# Substitutions in an antibody Fv against TusB

The target was sulfurtransferase complex subunit TusB from Alteromonas: MLITISTPHLSATDKQFLTAAFEQTTSDIRVIFNGDGVYAPTLNGTFFDTLAHLEENESAQRFAYVSSDAVTRGACIPEHITPISYSEFAAISTKHKHWVSLS

The starting Fv, with heavy chain (HC) and light chain (LC) each numbered sequentially: VH: DVQLQESGPGLVKPSQSLSLTCTVTGYSDLEFAYYNWIRQFPGNKLEWMGYINFLGRTVYNPSLKSRISITRDTSKNQFFLQLNSVTTEDTATYYCAIQYDPIQYWGQGTLVTVSA VL: DIVLTQSPTIMSVSPGEKVTLTCSASSSVDRAYFYWYQQKPGSSPKVWIYSASNLASGVPARFSGSGSGTSYSLTISSMEAEDAASYFCLQSSRNSSTFGGGTKLELK

Backbone model:
């Protein structure tokens, strides 16, 4: 499952969905922050930090952000979230069933 | 409009347990938050004690790990601190705080004195 | 354990002067989880700056934050009487959070 976040603010429904998805024991979840969504990891830091560390060493690799979008915006991104290019984003999207989550 | 209020005994004898309640009132949806206890010693040094998160998991300051317990009652909008085997060095002002990044809500603090 | 060191413990500054408060970490910390708090006497601490450089809501524009790795600072471009307070830095890690010892900023 590919989840893209392109808005800085998440609704309670969005957070409930993400929590349920991560609590299901699946290794194919990938979350990508792009566009204005690069602000979301900091504006919702406790929430995403919780999801990244649900299991002792596991969920942090499921999060990525588009590095050019962060640089353009001057966004501060937690170190546990992996920077990717738009080329890498495109490659990831071809390997997952497309699912776009917008707030 | 969110308000936090600490309550509990202001005086505790050495070797006993310190127990505090944080009561949350006011309008807000804070479901996805961290519920923290912080203390401030005489001389103004701050110490983060630990939190319980919205999934009910706890993280404690390693210096307190053997003595501390944080629990939460979501039906009453309350969370709790228990600190066992206290000494006079545990005399401090105790704060509860809710972290809902980037916003934080703090109680006004309650002084707990540990004295024989 | 990461130790945050703030020096000096007390700083006296005249109105209108530039103020720089420093916080040094014993090892590198993630700036995304680095905070400054303001505390006035009789009140609880308030988040003043989050993620090293972002002003909390209601914080005057004369404040700024900077730094990365082991070195962080809070700057006031022009000291005002209402800025007299104690300032604490904090870092959060996965296993714990650590406060600095604080700097009391006084109006001269």
């Amino acid at each position: 499952m590919l989840i893209t976040i392109s808005t800085p603010h998440l609704s309670a429904t969005d957070k409930q969905f993400l929590t349920a998805a991560f609590e299901q024991t699946t290794s194919d979840i990938r979350v990508i922050f792009n566009g204005d969504g690069v602000y979301a990891p900091t504006l919702n830091g406790t929430f995403f930090d919780t999801l990244a560390h649900l299991e002792e060493n596991e969920s942090a690799q499921r999060f990525a952000y588009v590095s050019s979008d962060a640089v353009t915006r001057g966004a501060c991104i937690p170190e546990h979230i992996t920077p990717i290019s738009y080329s890498e984003f495109a490659a990831i999207s071809t390997k997952h069933k497309h699912w776009v989550s917008l707030s | 409009d969110v308000q936090l209020q600490e309550s509990g005994p202001g005086l505790v004898k050495p070797s006993q347990s310190l127990s505090l309640t944080c009561t949350v009132t006011g309008y807000s949806d804070l479901e996805f938050a961290y519920y923290n206890w912080i203390r401030q010693f005489p001389g103004n040094k701050l110490e983060w004690m630990g939190y319980i998160n919205f999934l009910g998991r706890t993280v404690y300051n390693p210096s307190l790990k053997s003595r501390i317990s944080i629990t939460r009652d979501t039906s009453k909008n309350q969370f709790f601190l228990q600190l066992n085997s206290v000494t006079t060095e545990d005399t401090a002002t105790y704060y509860c705080a809710i972290q809902y990044d980037p916003i934080q809500y703090w109680g006004q603090g309650t002084l707990v004195t540990v004295s024989a | 354990d990461i130790v945050l060191t703030q020096s000096p413990t007390i700083m006296s500054v005249s109105p209108g002067e530039k103020v720089t408060l420093t916080c040094s970490a014993s090892s590198s910390v993630d700036r995304a989880y680095f905070y400054w708090y303001q505390q006035k006497p009789g009140s609880s601490p308030k988040v003043w700056i989050y993620s090293a450089s972002n002003l909390a809501s209601g914080v005057p524009a004369r404040f700024s934050g900077s730094g990365s790795g082991t070195s962080y600072s809070l700057t006031i471009s022009s000291m005002e009487a209402e800025d007299a307070a104690s300032y604490f830095c904090l870092q959060s890690s996965r296993n714990s959070s650590t406060f600095g010892g604080g700097t009391k900023l006084e109006l001269k």

All structures and binding outcomes here were computed, not measured.

## Contacts around target T46 and T50

The first variant combined HC D29E/F54L with LC D30A. HC D29 had grazed target A12, HC F54 had packed against target F47 and T50, and LC D30 had hydrogen-bonded to the target E79 backbone. With these substitutions, the Fv was predicted to bind far worse than the starting design. No reliable pose emerged, and lost aromatic packing or the missing hydrogen bond could have been responsible.

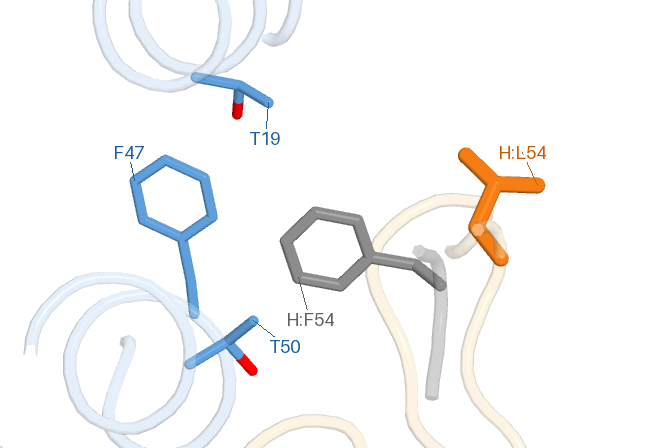
HC F54L overlaid on the earlier pose near target T19, F47 and T50, with the old side chain gray, the new one orange and target residues blue. Dashes in these pictures mark polar contacts in a single prediction; the discussion ignores those that don't recur across predictions.

Next came HC Y34W/R57K with LC R94Y. HC Y34 had hydrogen-bonded to target T46, D49 and T50, HC R57 to the target L54 backbone, and LC R94 had rested against target H53. The variant's predicted affinity came out ahead, making it the running best. HC W34 packed on target T46 and D49 and retained the T50 bond, while HC K57 formed a salt bridge with target E55. LC Y94 kept the target H53 contact and bonded to D49 through its own backbone. Broader aromatic packing may have helped, although no substitution was isolated.

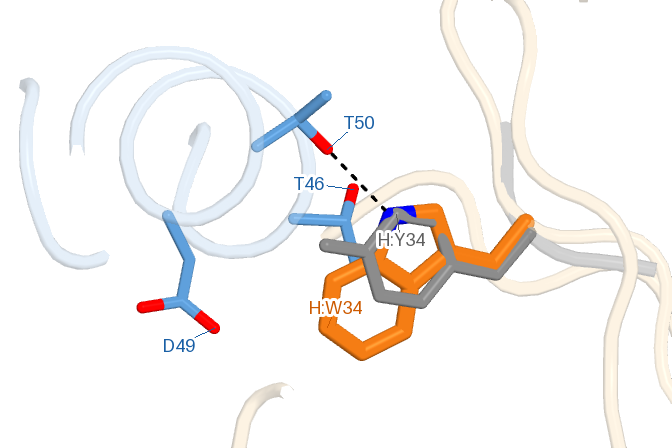
HC Y34W beside target T46, D49 and T50.

HC N53D/Q99R altered one residue that skimmed target T50 and another that packed on T46. Incorporating the pair was predicted to boost affinity, and it was carried forward in the new running best. HC D53 packed on target T50, HC R99 stayed on T46, and HC L55 and LC Y94 gained packing on target L54 and D49, respectively. Neither new charge formed a salt bridge with the target, suggesting a closer fit as the cause.

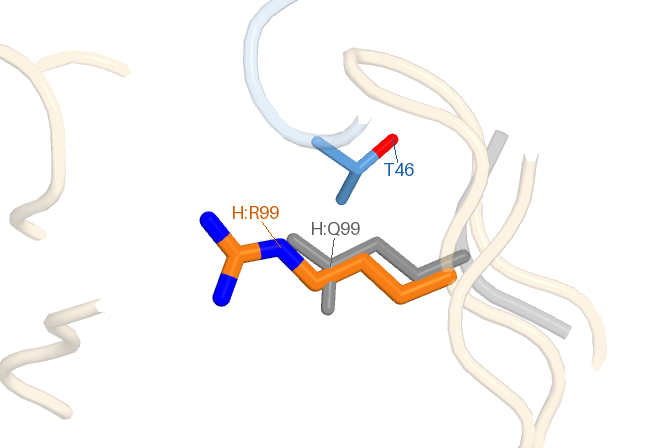
HC Q99R beside target T46.

## The CDR-H3 region and flanking loops

HC F32Q/D101L was combined with LC Y94E. HC F32 had packed against target K15, Q16 and F47, HC D101 had touched target G45 and bonded to the T46 backbone, and LC Y94 had covered target D49, T50 and H53. So altered, the Fv was expected to bind much more weakly than the running best. It had no dependable pose, plausibly because two rings and a hydrogen-bond acceptor were removed and a carboxylate was introduced near target D49.

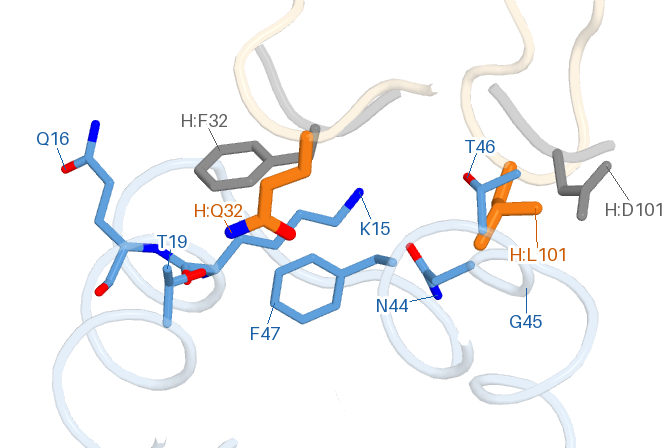
HC F32Q/D101L overlaid on the earlier pose near target K15, Q16, G45, T46 and F47.

HC R99Q with LC A32D changed residues that packed on target T46 and P78, respectively. Modelled affinity fell far behind the running best, and the complex could not be placed with confidence. Because earlier designs had accommodated HC Q99, suspicion fell mainly on LC D32, which put a charge against a nonpolar proline.

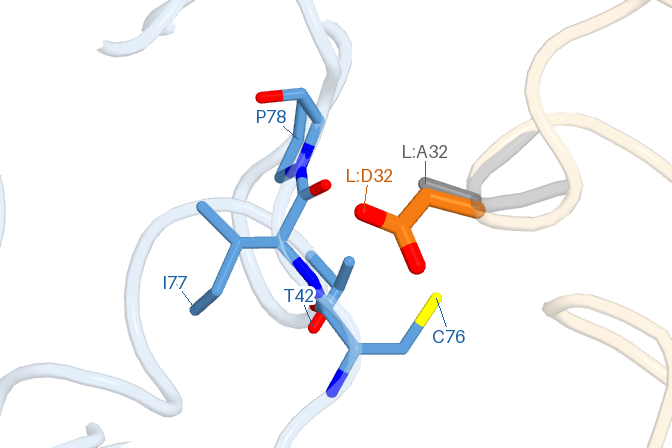
LC A32D overlaid on the earlier pose near target T42, C76, I77 and P78.

HC W34S/L55V/D101L replaced the tryptophan on target T46, D49 and T50, the leucine on target T50 and L54, and the aspartate bonded to the target T46 backbone. These substitutions were predicted to reduce affinity sharply. No credible pose remained, perhaps because serine and valine offered less packing surface and leucine could not supply the hydrogen bond.

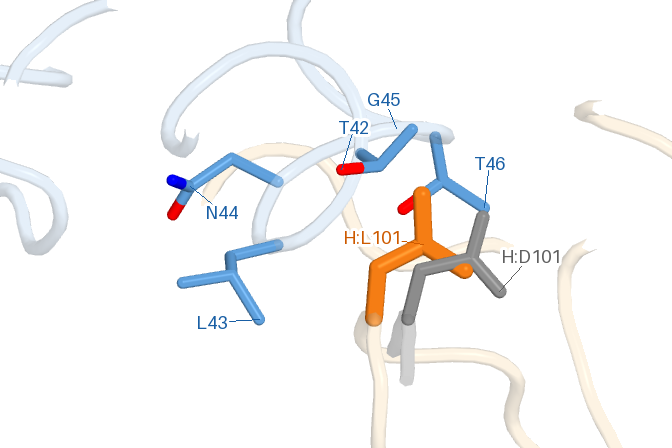
HC D101L overlaid on the earlier pose near target N44, G45 and T46.

## The target F47 patch and the D49 edge

HC F32Y/D53T with LC Y94L changed the contacts with target K15, Q16 and F47, with T50, and with D49, T50 and H53, respectively. The resulting Fv was predicted to bind worse than the running best. HC Y32 gained a hydrogen bond to target T19 but left Q16, and both HC T53 and LC L94 lost target T50. New contacts elsewhere, including a bond from HC Y51 to target H53, apparently did not compensate.

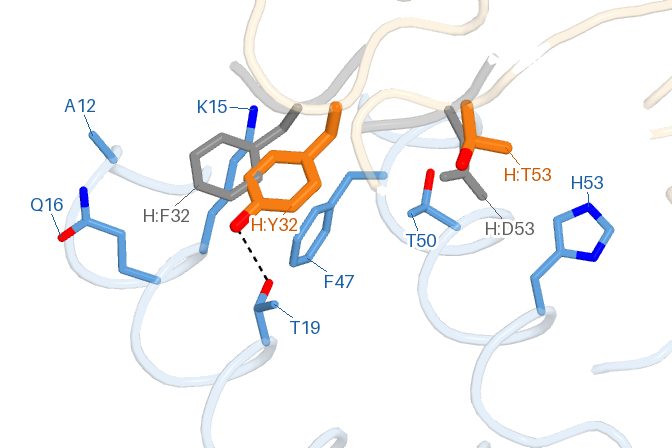
HC F32Y/D53T near target K15, Q16, T19, F47, T50 and H53.

LC Y50D/S93H involved a framework tyrosine that brushed target L43 and a CDR-L3 serine that brushed D49. Computed affinity came out behind the running best. Neither new residue held a stable contact, and HC P102 lost its packing on target L43. The tyrosine may have supported that nonpolar contact in a way aspartate could not.

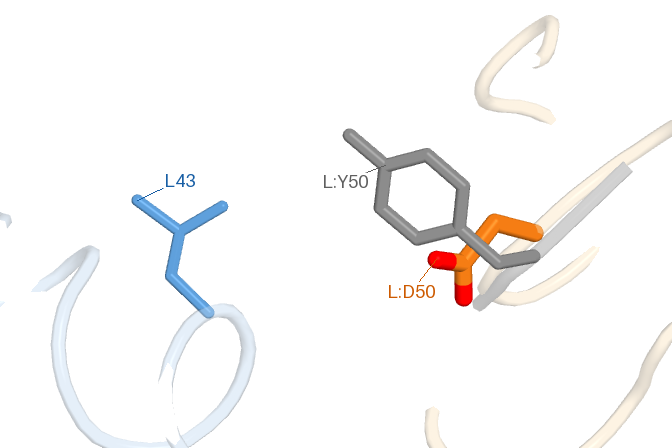
LC Y50D near target L43.

HC F32W/W34T/R99S altered the ring on target K15, Q16 and F47 and two residues packed on T46. Incorporating all three was expected to lower affinity greatly. HC W32 added target T19 to its contacts and HC S99 hydrogen-bonded to T46, but HC T34 no longer reached D49 or T50. Packing of HC P102 on target L43 and LC Y94 on D49 also disappeared. The added polar contacts seemingly could not replace the lost packing.

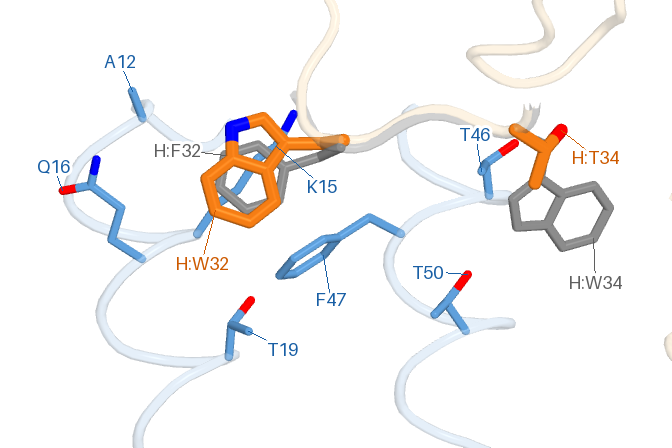
HC F32W/W34T near target K15, Q16, T19, T46, F47 and T50.

## Target G45 and the C76–H80 loop

HC D101G with LC R31H removed the side chain bonded to the target T46 backbone and replaced the arginine lying on target C76. With both in place, the Fv was predicted to bind far worse, and its pose was unresolved. As with leucine at HC 101, the missing carboxylate was a plausible cause, though it was never removed alone.

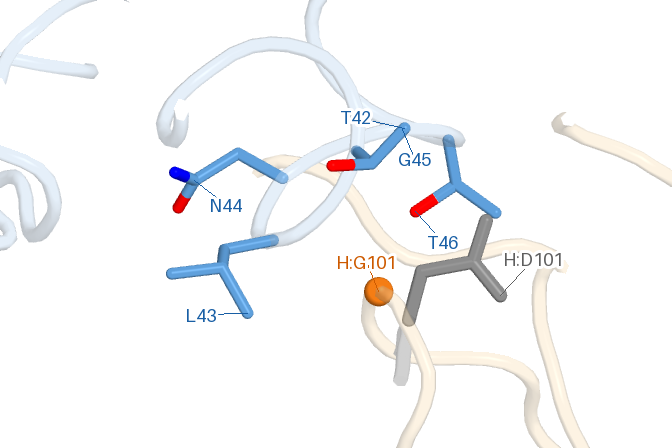
HC D101G overlaid on the earlier pose near target N44, G45 and T46.

HC R99Y was paired with LC Y33D/Y94W. HC R99 had packed on target T46, LC Y33 had lain on target P78 and hydrogen-bonded to H80, and LC Y94 had spanned target D49, T50 and H53. Predicted affinity trailed the running best by a wide margin, with no trustworthy pose. LC D33 may have been too short and too close to acidic target E79, or the new rings may have crowded the interface.

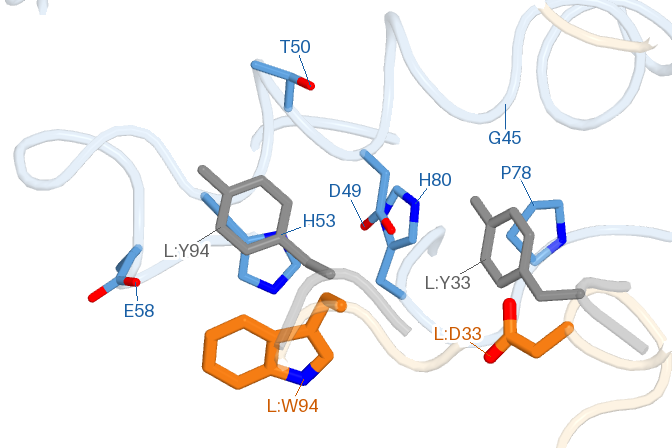
LC Y33D/Y94W overlaid on the earlier pose near target D49, T50, H53, P78 and H80.

## Target K15, H53 and the interface rim

HC F32A with LC Y94P removed the rings lying on target K15, Q16 and F47 and on D49, T50 and H53. The pair was predicted to reduce affinity. HC A32 still touched target F47 and gained a bond from its backbone to T46, while LC P94 retained only target H53. The smaller contact area probably accounted for the decline.

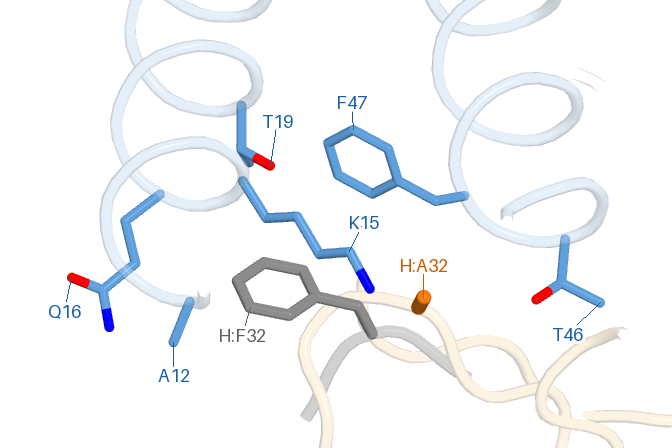
HC F32A near target K15, Q16, T46 and F47.

HC L55G/Y100R with LC Y94H changed the leucine on target T50 and L54, the tyrosine hydrogen-bonded to target K15, and the tyrosine over target D49, T50 and H53. This Fv was expected to bind much worse than the running best. No convincing pose was found; lost packing and repulsion between HC R100 and target K15 were both possible causes.

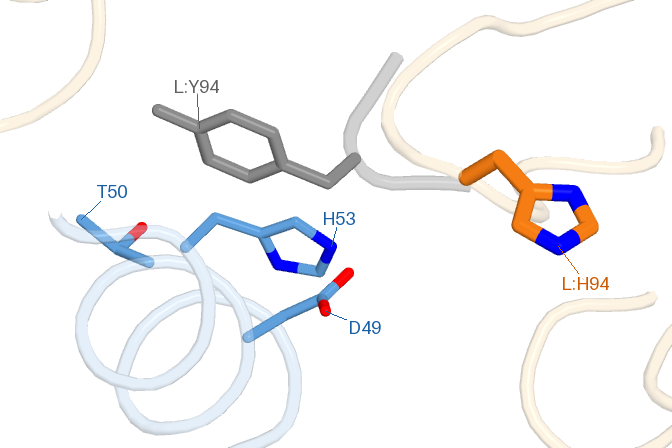
LC Y94H overlaid on the earlier pose near target D49, T50 and H53.

HC Y100E/P102I with LC F34L altered the partners of target K15 and L43, plus a residue without lasting target contact. Modelled affinity came out about even, and the running best was retained. HC E100 and HC D101 both formed salt bridges with target K15, HC I102 kept target L43, and LC L34 stayed out of contact. HC L55 lost target L54, which may have offset the charge pairing.

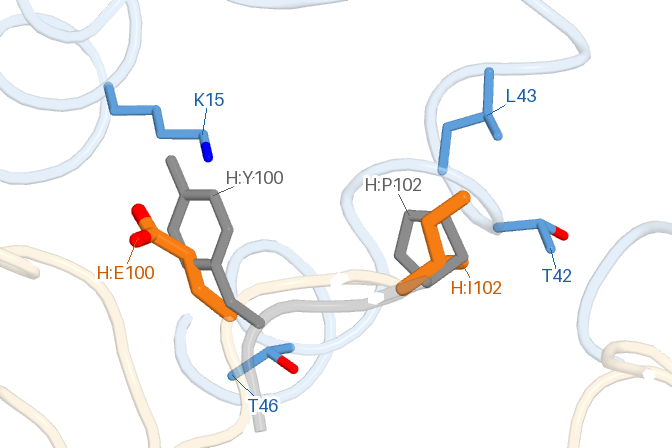
HC Y100E/P102I near target K15, T42, L43 and T46.

HC Y100F was combined with LC D30N/Y94F. The original residues had, respectively, bonded to target K15, bonded to the E79 backbone despite the like charge, and packed on D49, T50 and H53. Incorporating these substitutions was predicted to cut affinity steeply. HC F100 and LC N30 made only glancing contacts, LC F94 kept only target H53, and LC Y33 lost its bond to target H80. These conservative changes appeared to have removed useful polar anchors.

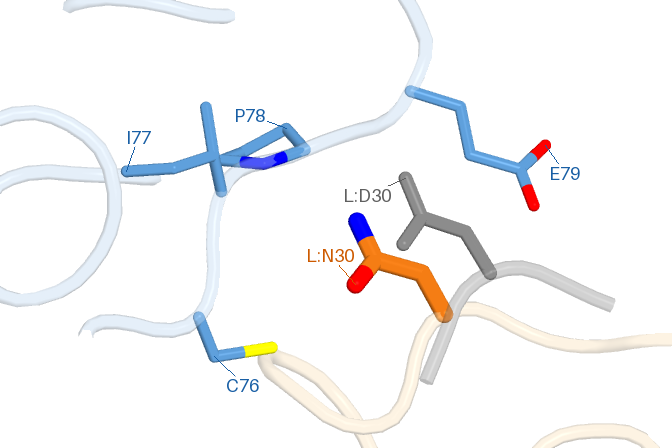
LC D30N near target C76, I77, P78 and E79.

HC F32L with LC V29Y/A32Q changed the ring on target K15, Q16 and F47, a valine grazing target E79, and the alanine on target P78. With these substitutions, the Fv was predicted to bind far worse. HC L32 lost target Q16, and LC Y29 made no persistent contact. LC Q32 bonded to target T42 and the C76 backbone, but the P78 contact vanished, as did those of LC R31 with target C76 and LC Y33 with H80. The longer glutamine may have displaced CDR-L1.

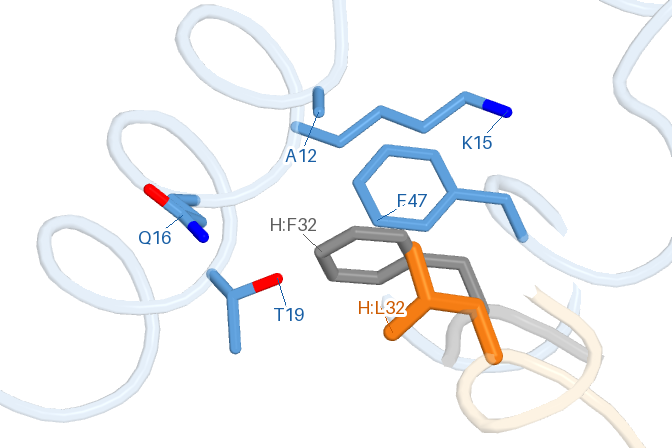
HC F32L near target K15, Q16, T19 and F47.

## The whole interface

The overall best design carried HC Y34W/N53D/R57K/Q99R and LC R94Y. It was predicted to bind better than the starting Fv, and its interface was modelled with moderate confidence.

Its sequence was: VH: DVQLQESGPGLVKPSQSLSLTCTVTGYSDLEFAWYNWIRQFPGNKLEWMGYIDFLGKTVYNPSLKSRISITRDTSKNQFFLQLNSVTTEDTATYYCAIRYDPIQYWGQGTLVTVSA VL: DIVLTQSPTIMSVSPGEKVTLTCSASSSVDRAYFYWYQQKPGSSPKVWIYSASNLASGVPARFSGSGSGTSYSLTISSMEAEDAASYFCLQSSYNSSTFGGGTKLELK

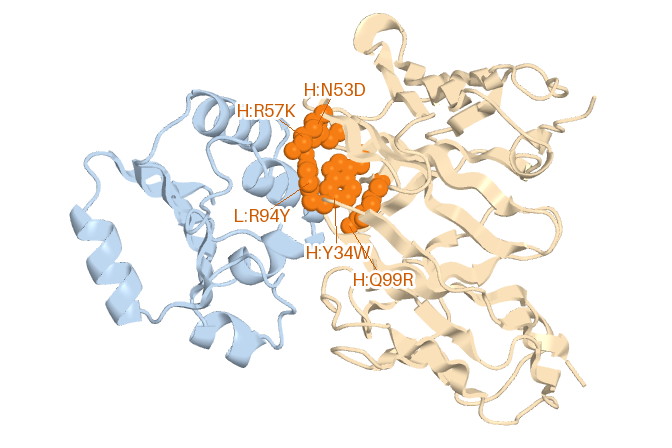
The final complex, with the target pale blue, the binder pale orange and side chains differing from the start as orange spheres.

Although no substitution was tested alone, the predictions favored broad packing across the target's helical T46–H53 stretch. Tryptophan at HC 34, phenylalanine at HC 54, leucine at HC 55 and tyrosine at LC 94 supplied it, supported by HC D53 and HC R99. Phenylalanine at HC 32 suited target K15, Q16 and F47.

The favored polar anchors were aspartate at HC 101 for the target T46 backbone and tyrosine or glutamate at HC 100 for target K15. Target L43 accepted nonpolar proline or isoleucine at HC 102. Along the target C76–H80 loop, the models preferred LC D30 and LC Y33 as hydrogen-bond partners, LC R31 for packing and a small alanine at LC 32.

The predictions argued against shrinking the central packing residues, removing the polar anchors, placing a positive charge opposite target K15, or introducing charged or long side chains against target P78. Extra hydrogen bonds did not rescue variants that gave up established packing.